Target, thioredoxin: MSEILEIDDDGFEKDVLNSDKPVVVDFWAPWCGPCRAIGPIVEELEATYGNTVKFVKVNVDENPVTPSKYGIKAIPTLIFFKDGKIADQITGMVSKSKLEAAIKAL

Starting binder: PYYRVSERNGNTLFTLTSPEGFEAMVEEMLERFGLSEEDLEFIEEMYEEFLEYEEEYADEPDVEVELTFAITKDGKLPAASVSANQ

Predicted starting complex, target first:
Amino acid sequence: MSEILEIDDDGFEKDVLNSDKPVVVDFWAPWCGPCRAIGPIVEELEATYGNTVKFVKVNVDENPVTPSKYGIKAIPTLIFFKDGKIADQITGMVSKSKLEAAIKAL
Amino acid sequence: PYYRVSERNGNTLFTLTSPEGFEAMVEEMLERFGLSEEDLEFIEEMYEEFLEYEEEYADEPDVEVELTFAITKDGKLPAASVSANQ
């Protein structure tokens, strides 16, 4: 039950690299249980920080170019972008507090 | 069984449920798709993470630790995930 903007390979530059705000990118797939478990956590964080941080997600089954460009194979992976550059990266199932700390550091 | 094979949206999913199934699963993956050396290195990296989770949850019988690889119709391996589900 995610309200997070789903982007594709064609939209990545516009929505992530050229964003005026820091961006949290959630790389996921429907078959990935931990990816679905993180979803509600990301939605809570978007509700709190969405005015200052942009949240998007990329389905790696449907959008292979972006994950390949960043070497993303293990999912879930969250990449934290600031000014078009990677500021942080978290792979695997993580707590809300760890994700929140990474967001605050942006 | 020590691993299972399923289909989703044209992708083949290999799901490892026990360390005993790893060699057989990789043999089937190789026979069906002919994976690259880079893919085999990634598979080994994910297997090591799976073993860490298996050890971490060894005393929790209600937790299922699984390692899933998705393989496309053209034999590419774009993603994998380790889960610990209750």

All structures and effects described here are a model's predictions, plausible but untested by experiment.

## T68E

Problem: The binder's strand residue T68 rests against the target's W31. Does T68E reduce affinity?

Solution: Yes, predicted affinity falls sharply, and the model finds no reliable binding arrangement. A charged carboxylate probably suits the tryptophan's ring poorly. The starting binder remains the working design.

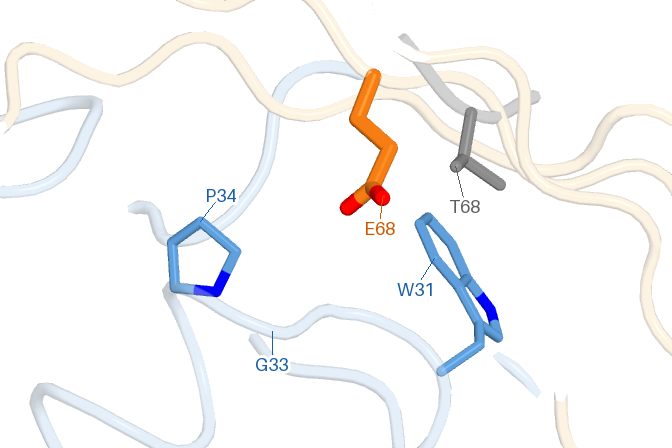
T68E near the target's W31, G33 and P34, with the old side chain gray, the new one orange and target residues blue. Each close-up shows one of several predicted models, with close polar atoms joined by dashes; the description keeps to bonds found in a majority of the models.

## A80L

Problem: The binder's A80 forms backbone hydrogen bonds with the target's K73 and I75. Which direction does binding move with A80L?

Solution: Steeply downward in the prediction, with no dependable placement, so the variant is dropped. Leucine may be too bulky to let the backbones pair.

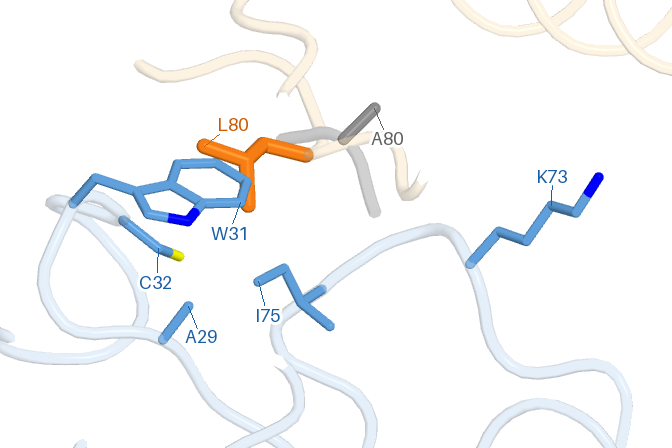
A80L overlaid on the earlier design's pose, with the target's A29, W31, C32, K73 and I75.

## R8H, L77F, A79L

Problem: Binder R8 lies against target P30 and W31, L77 grazes target K73, and A79 meets target W31 and I75. What's the binding outcome of R8H, L77F and A79L together?

Solution: A predicted reduction, so none is kept. H8 gives up W31 but hydrogen-bonds to target D61, F77 has no stable contact, and L79 trades I75 for target V60. Binder D39 also loses its salt bridge to K73. The larger side chains may shift the binder, though no single substitution can be blamed.

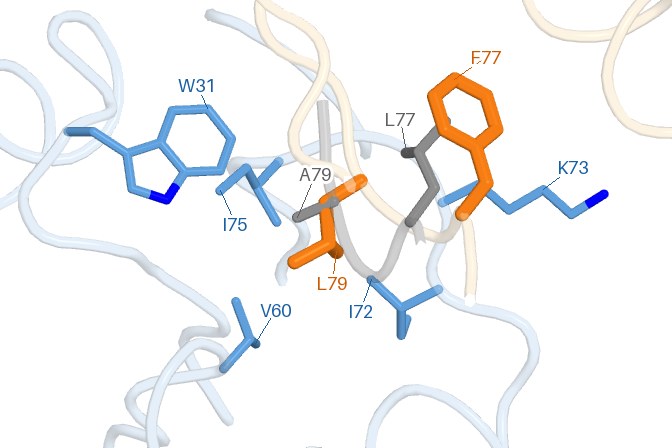
A79L and L77F with the target's W31, V60, I72, K73 and I75.

## L13I, T68R, S83P

Problem: Binder L13 and T68 touch target W31, and S83 touches target P34. Would L13I, T68R and S83P be a gain or a loss?

Solution: A large predicted loss, leaving the binder's placement uncertain, and the set is discarded. Proline could disrupt its strand and arginine could crowd W31, but their effects cannot be separated.

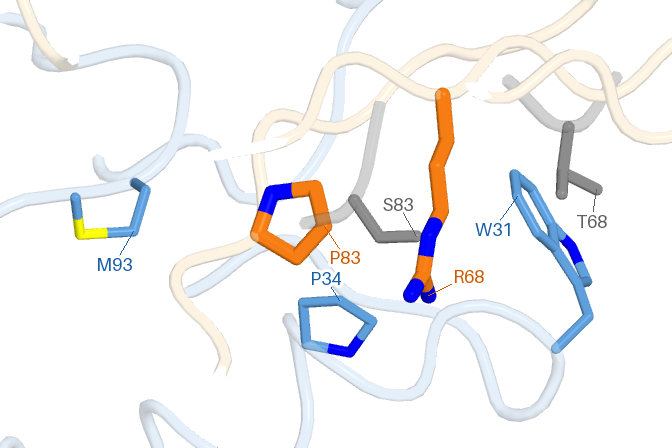
S83P and T68R with the target's W31, P34 and M93.

## L13I, A79V, S83A

Problem: Binder L13 contacts target W31, A79 contacts target W31 and I75, and S83 contacts target P34. Assess whether the L13I, A79V, S83A variant is likely to gain or lose affinity.

Solution: Likely to lose heavily, and it is set aside. No convincing complex emerges. Side chains that branch close to the backbone may fit badly around W31, although none is tested alone.

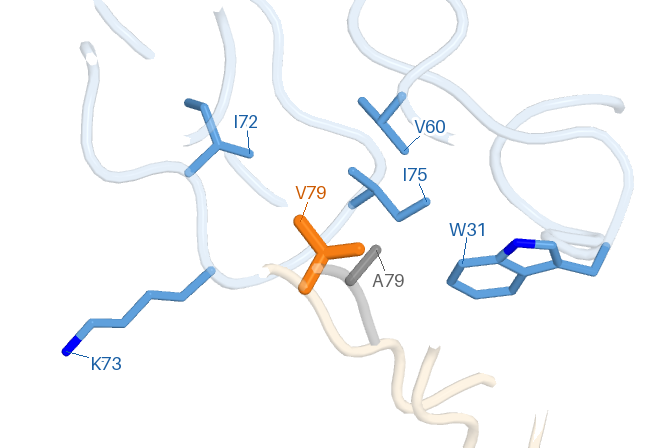
A79V with the target's W31, V60, I72, K73 and I75.

## M46W

Problem: The binder's helix residue M46 sits against target A74. Does M46W reduce affinity?

Solution: Yes, modelled affinity drops greatly, and the binder has no well-defined position. A rigid indole probably cannot fit where flexible methionine does. M46 stays.

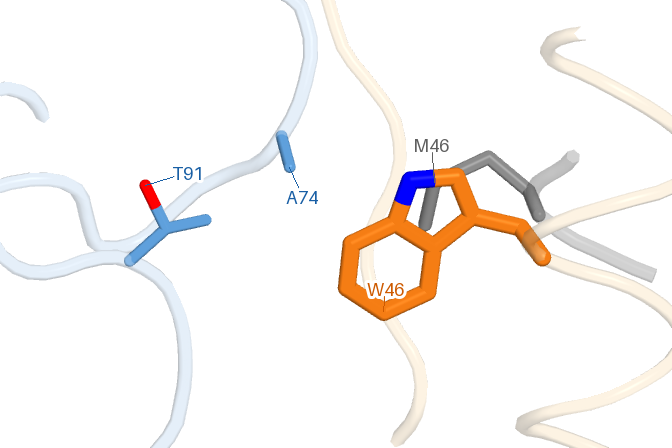
M46W with the target's A74 and T91.

## A79G

Problem: Binder A79, on a strand, nestles against target W31 and I75. Which direction does binding move with A79G?

Solution: Downward, by prediction, so alanine stays. G79 only brushes target W31 and K73, and binder S81 loses contact with W31. Alanine's methyl group seems to fill a useful space, and glycine may also loosen the strand.

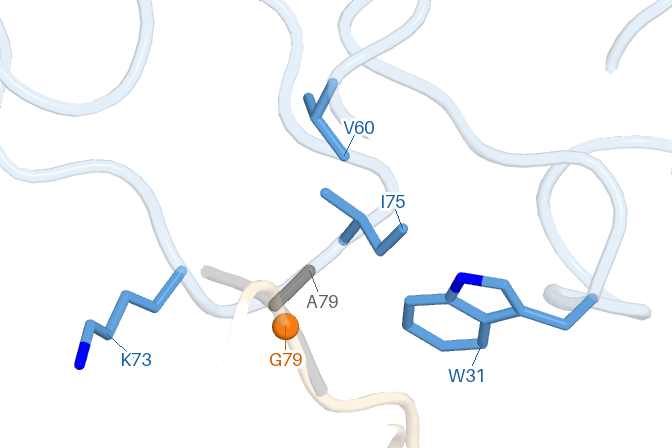
A79G with the target's W31, V60, K73 and I75.

## S83G

Problem: Binder S83, further along that strand, presses on target P34. What's the binding outcome of S83G?

Solution: A predicted improvement, and this variant becomes the working design. G83 scarcely reaches P34, and binder A79 loses contact with target I75, so the contacts do not explain the gain. Removing the side chain may relieve crowding.

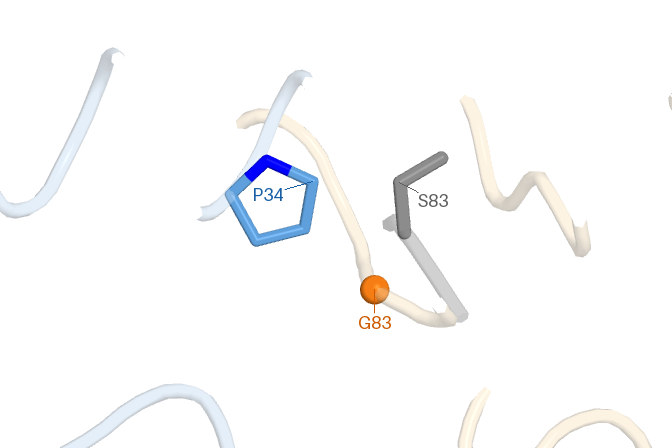
S83G beside the target's P34.

## L13Y

Problem: The binder's strand residue L13 leans on target W31. Would L13Y be a gain or a loss?

Solution: A predicted loss, so leucine is retained. Y13 still touches W31 and adds a hydrogen bond to target D61. That bond apparently fails to compensate, perhaps because the ring fits less comfortably.

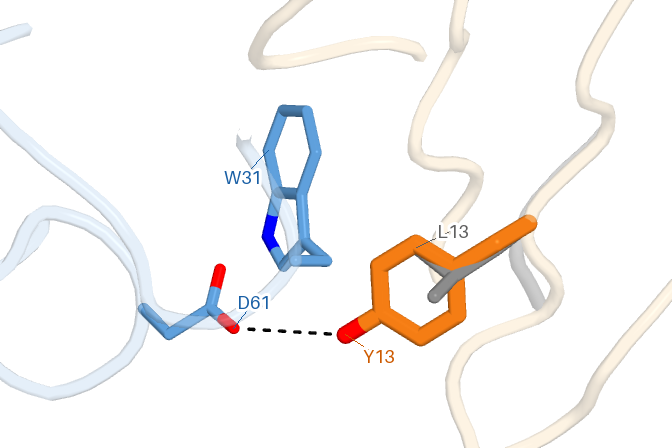
L13Y with the target's W31 and D61.

## V82T

Problem: The binder's strand residue V82 lightly touches target P34 and I75. Assess whether the V82T variant is likely to gain or lose affinity.

Solution: Likely to gain, and V82T joins the working design. T82 skims those same residues and target M93. Binder A84 now rests on M93, while S81 leaves target W31. The benefit may come from a small repositioning of the strand.

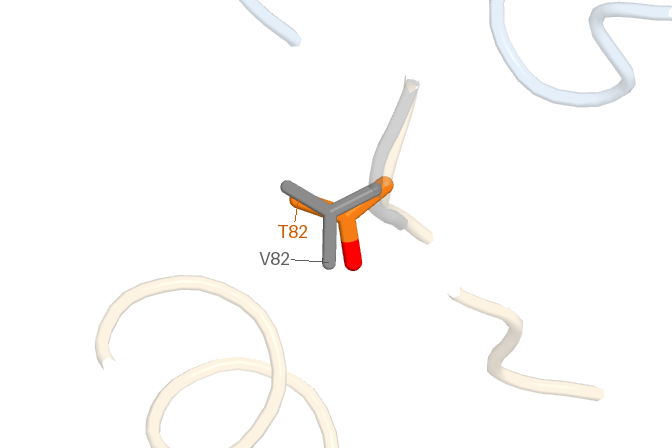
V82T, with no target residue close enough to be drawn.

## P78L

Problem: Binder P78, early in that strand, grazes target I72 and K73. Does P78L reduce affinity?

Solution: No, predicted affinity seems steady, and the working design is unchanged. L78 also brushes target V60, D61 and P64, and binder A79 regains target I75. However, binder L77 loses its backbone hydrogen bond to K73, and A84 leaves target M93. These changes may cancel.

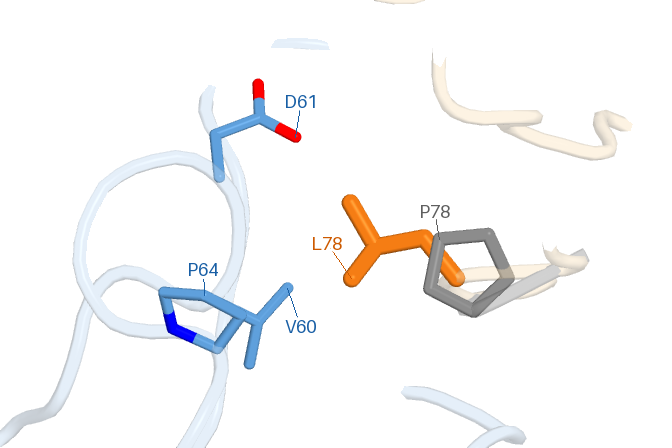
P78L with the target's V60, D61 and P64.

## M46Q

Problem: Binder M46 makes a nonpolar contact with target A74. Which direction does binding move with M46Q?

Solution: Downward in the model, so methionine stays. Q46 hardly reaches A74, binder S81 trades target I75 for W31, and binder A84 leaves target M93. Together with M46W, this suggests the site needs a side chain both hydrophobic and flexible.

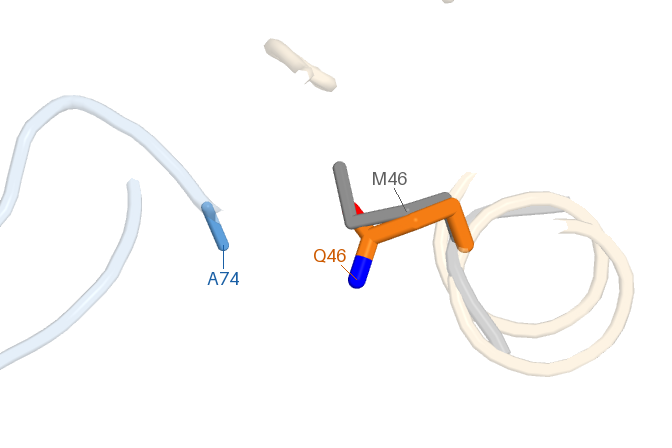
M46Q beside the target's A74.

## N11G, A80L, N85S

Problem: Binder N11 brushes target D61, A80 pairs with the backbone of target K73 and I75, and N85 hydrogen-bonds to target R36. What's the binding outcome of N11G, A80L and N85S?

Solution: A large predicted reduction, with no trustworthy complex, and all are dropped. A80L alone behaved similarly and may be sufficient cause, so little is learned about the others.

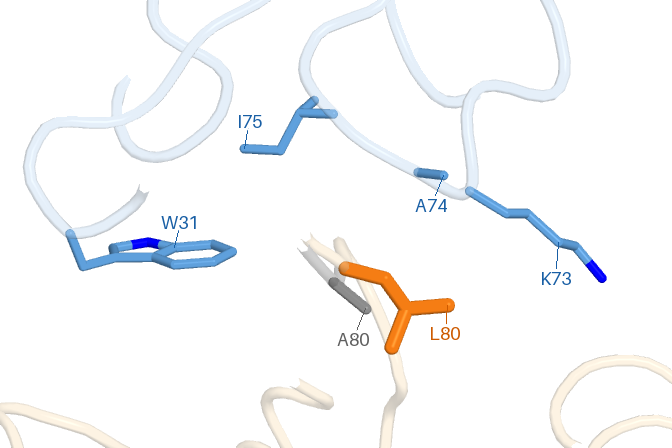
A80L with the target's W31, K73, A74 and I75.

## N11H, F42H, A70V

Problem: Binder N11 grazes target D61, helix residue F42 lies along target K73, and strand residue A70 meets target W31. Would N11H, F42H and A70V be a gain or a loss?

Solution: A large predicted loss, and none is carried forward. H11 makes no lasting contact. H42 stays against K73 and hydrogen-bonds to its backbone, V70 keeps W31, and binder S81 regains W31. Binder D39 loses its salt bridge to K73, which may contribute, but the responsible substitution is unclear.

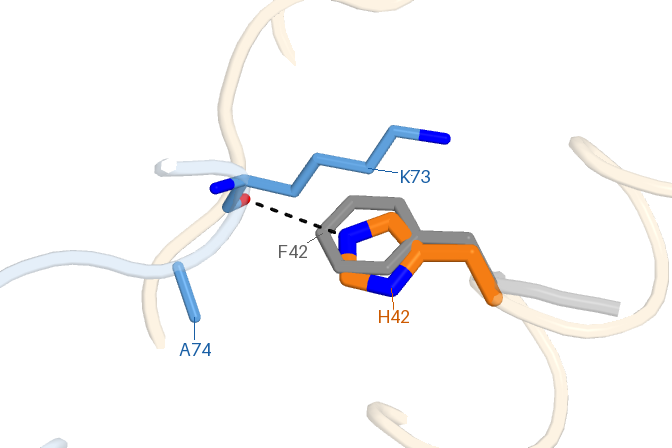
F42H with the target's K73 and A74.

## L77A, P78E, Q86E

Problem: The binder's loop residue L77 has a backbone hydrogen bond to target K73, P78 skims target I72 and K73, and Q86 skims target A37. Assess whether the L77A, P78E, Q86E variant is likely to gain or lose affinity.

Solution: Likely to lose, so the working design stands. A77 preserves the hydrogen bond, E78 adds faint contacts with target V60 and P64, and E86 has no consistent partner. Negative charge near this nonpolar patch may be unfavorable, though the contacts leave the cause open.

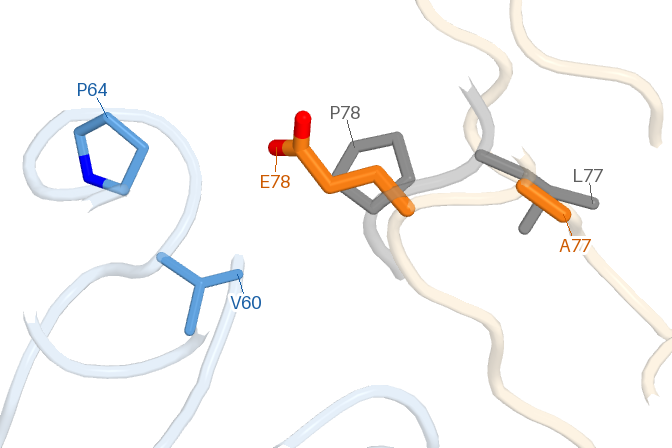
P78E and L77A with the target's V60 and P64.

## R8F, N11K, P78L

Problem: Binder R8 rests on target P30 and W31, N11 brushes target D61, and P78 grazes target I72 and K73. Do R8F, N11K and P78L reduce affinity?

Solution: No, predicted affinity increases, and all are adopted. F8 lies against P30, W31 and D61. K11 forms a salt bridge with D61 and a hydrogen bond to its backbone, and binder N9 also hydrogen-bonds to D61. L78 makes only light contacts, while binder L77 loses its hydrogen bond to K73. Since P78L alone was neutral, the gain probably reflects aromatic packing by F8, charge pairing by K11, or both.

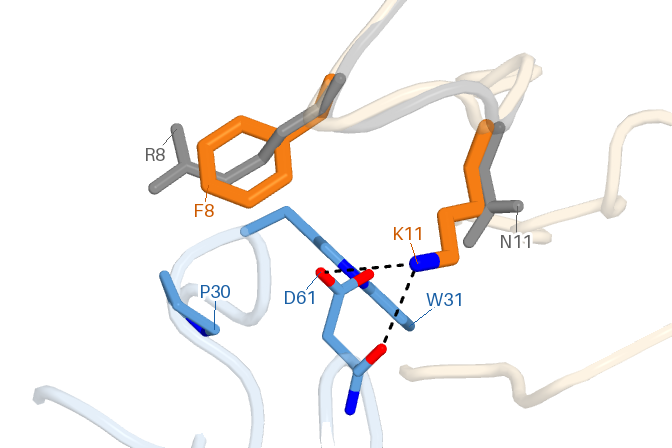
R8F and N11K with the target's P30, W31 and D61.

## What the target wants

The best design overall carries R8F, N11K, P78L, V82T and S83G, and is predicted to bind far better than the start.

Final binder: PYYRVSEFNGKTLFTLTSPEGFEAMVEEMLERFGLSEEDLEFIEEMYEEFLEYEEEYADEPDVEVELTFAITKDGKLLAASTGANQ

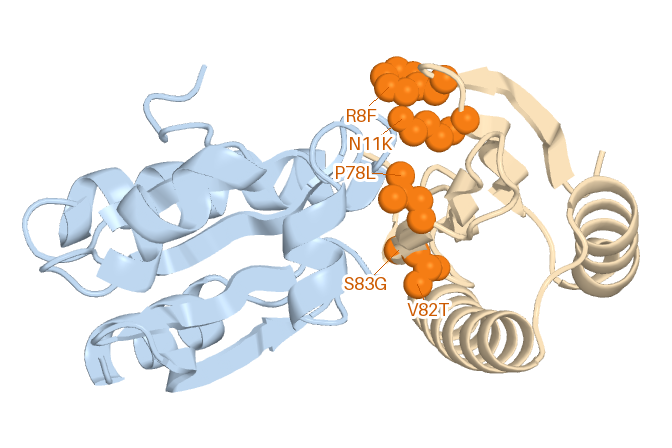
The final complex, with the target pale blue, the binder pale orange and side chains that differ from the start as orange spheres.

The predictions favor surrounding the target's W31 with closely fitted, uncharged binder side chains: aromatic F8, aliphatic L13, and small T68, A70 and A79. Nearby, target D61 suits a positive partner and hydrogen-bond donors, supplied by binder K11 and N9.

They also favor a small residue at binder position 80, whose backbone pairs with target K73 and I75, alongside S81 against target C32 and I75. Further along that strand, threonine at 82 and glycine at 83 are preferred. From the binder's helix, acidic D39 pairs with target K73, while hydrophobic F42 and M46 cover target A74. Binder Y53 and A84 contact target M93.

The binder changes predicted to be worth avoiding are glutamate at 68, bulk at 80, glycine at 79, tyrosine at 13, and an oversized or polar side chain at 46. An added hydrogen bond alone is no assurance of better predicted binding.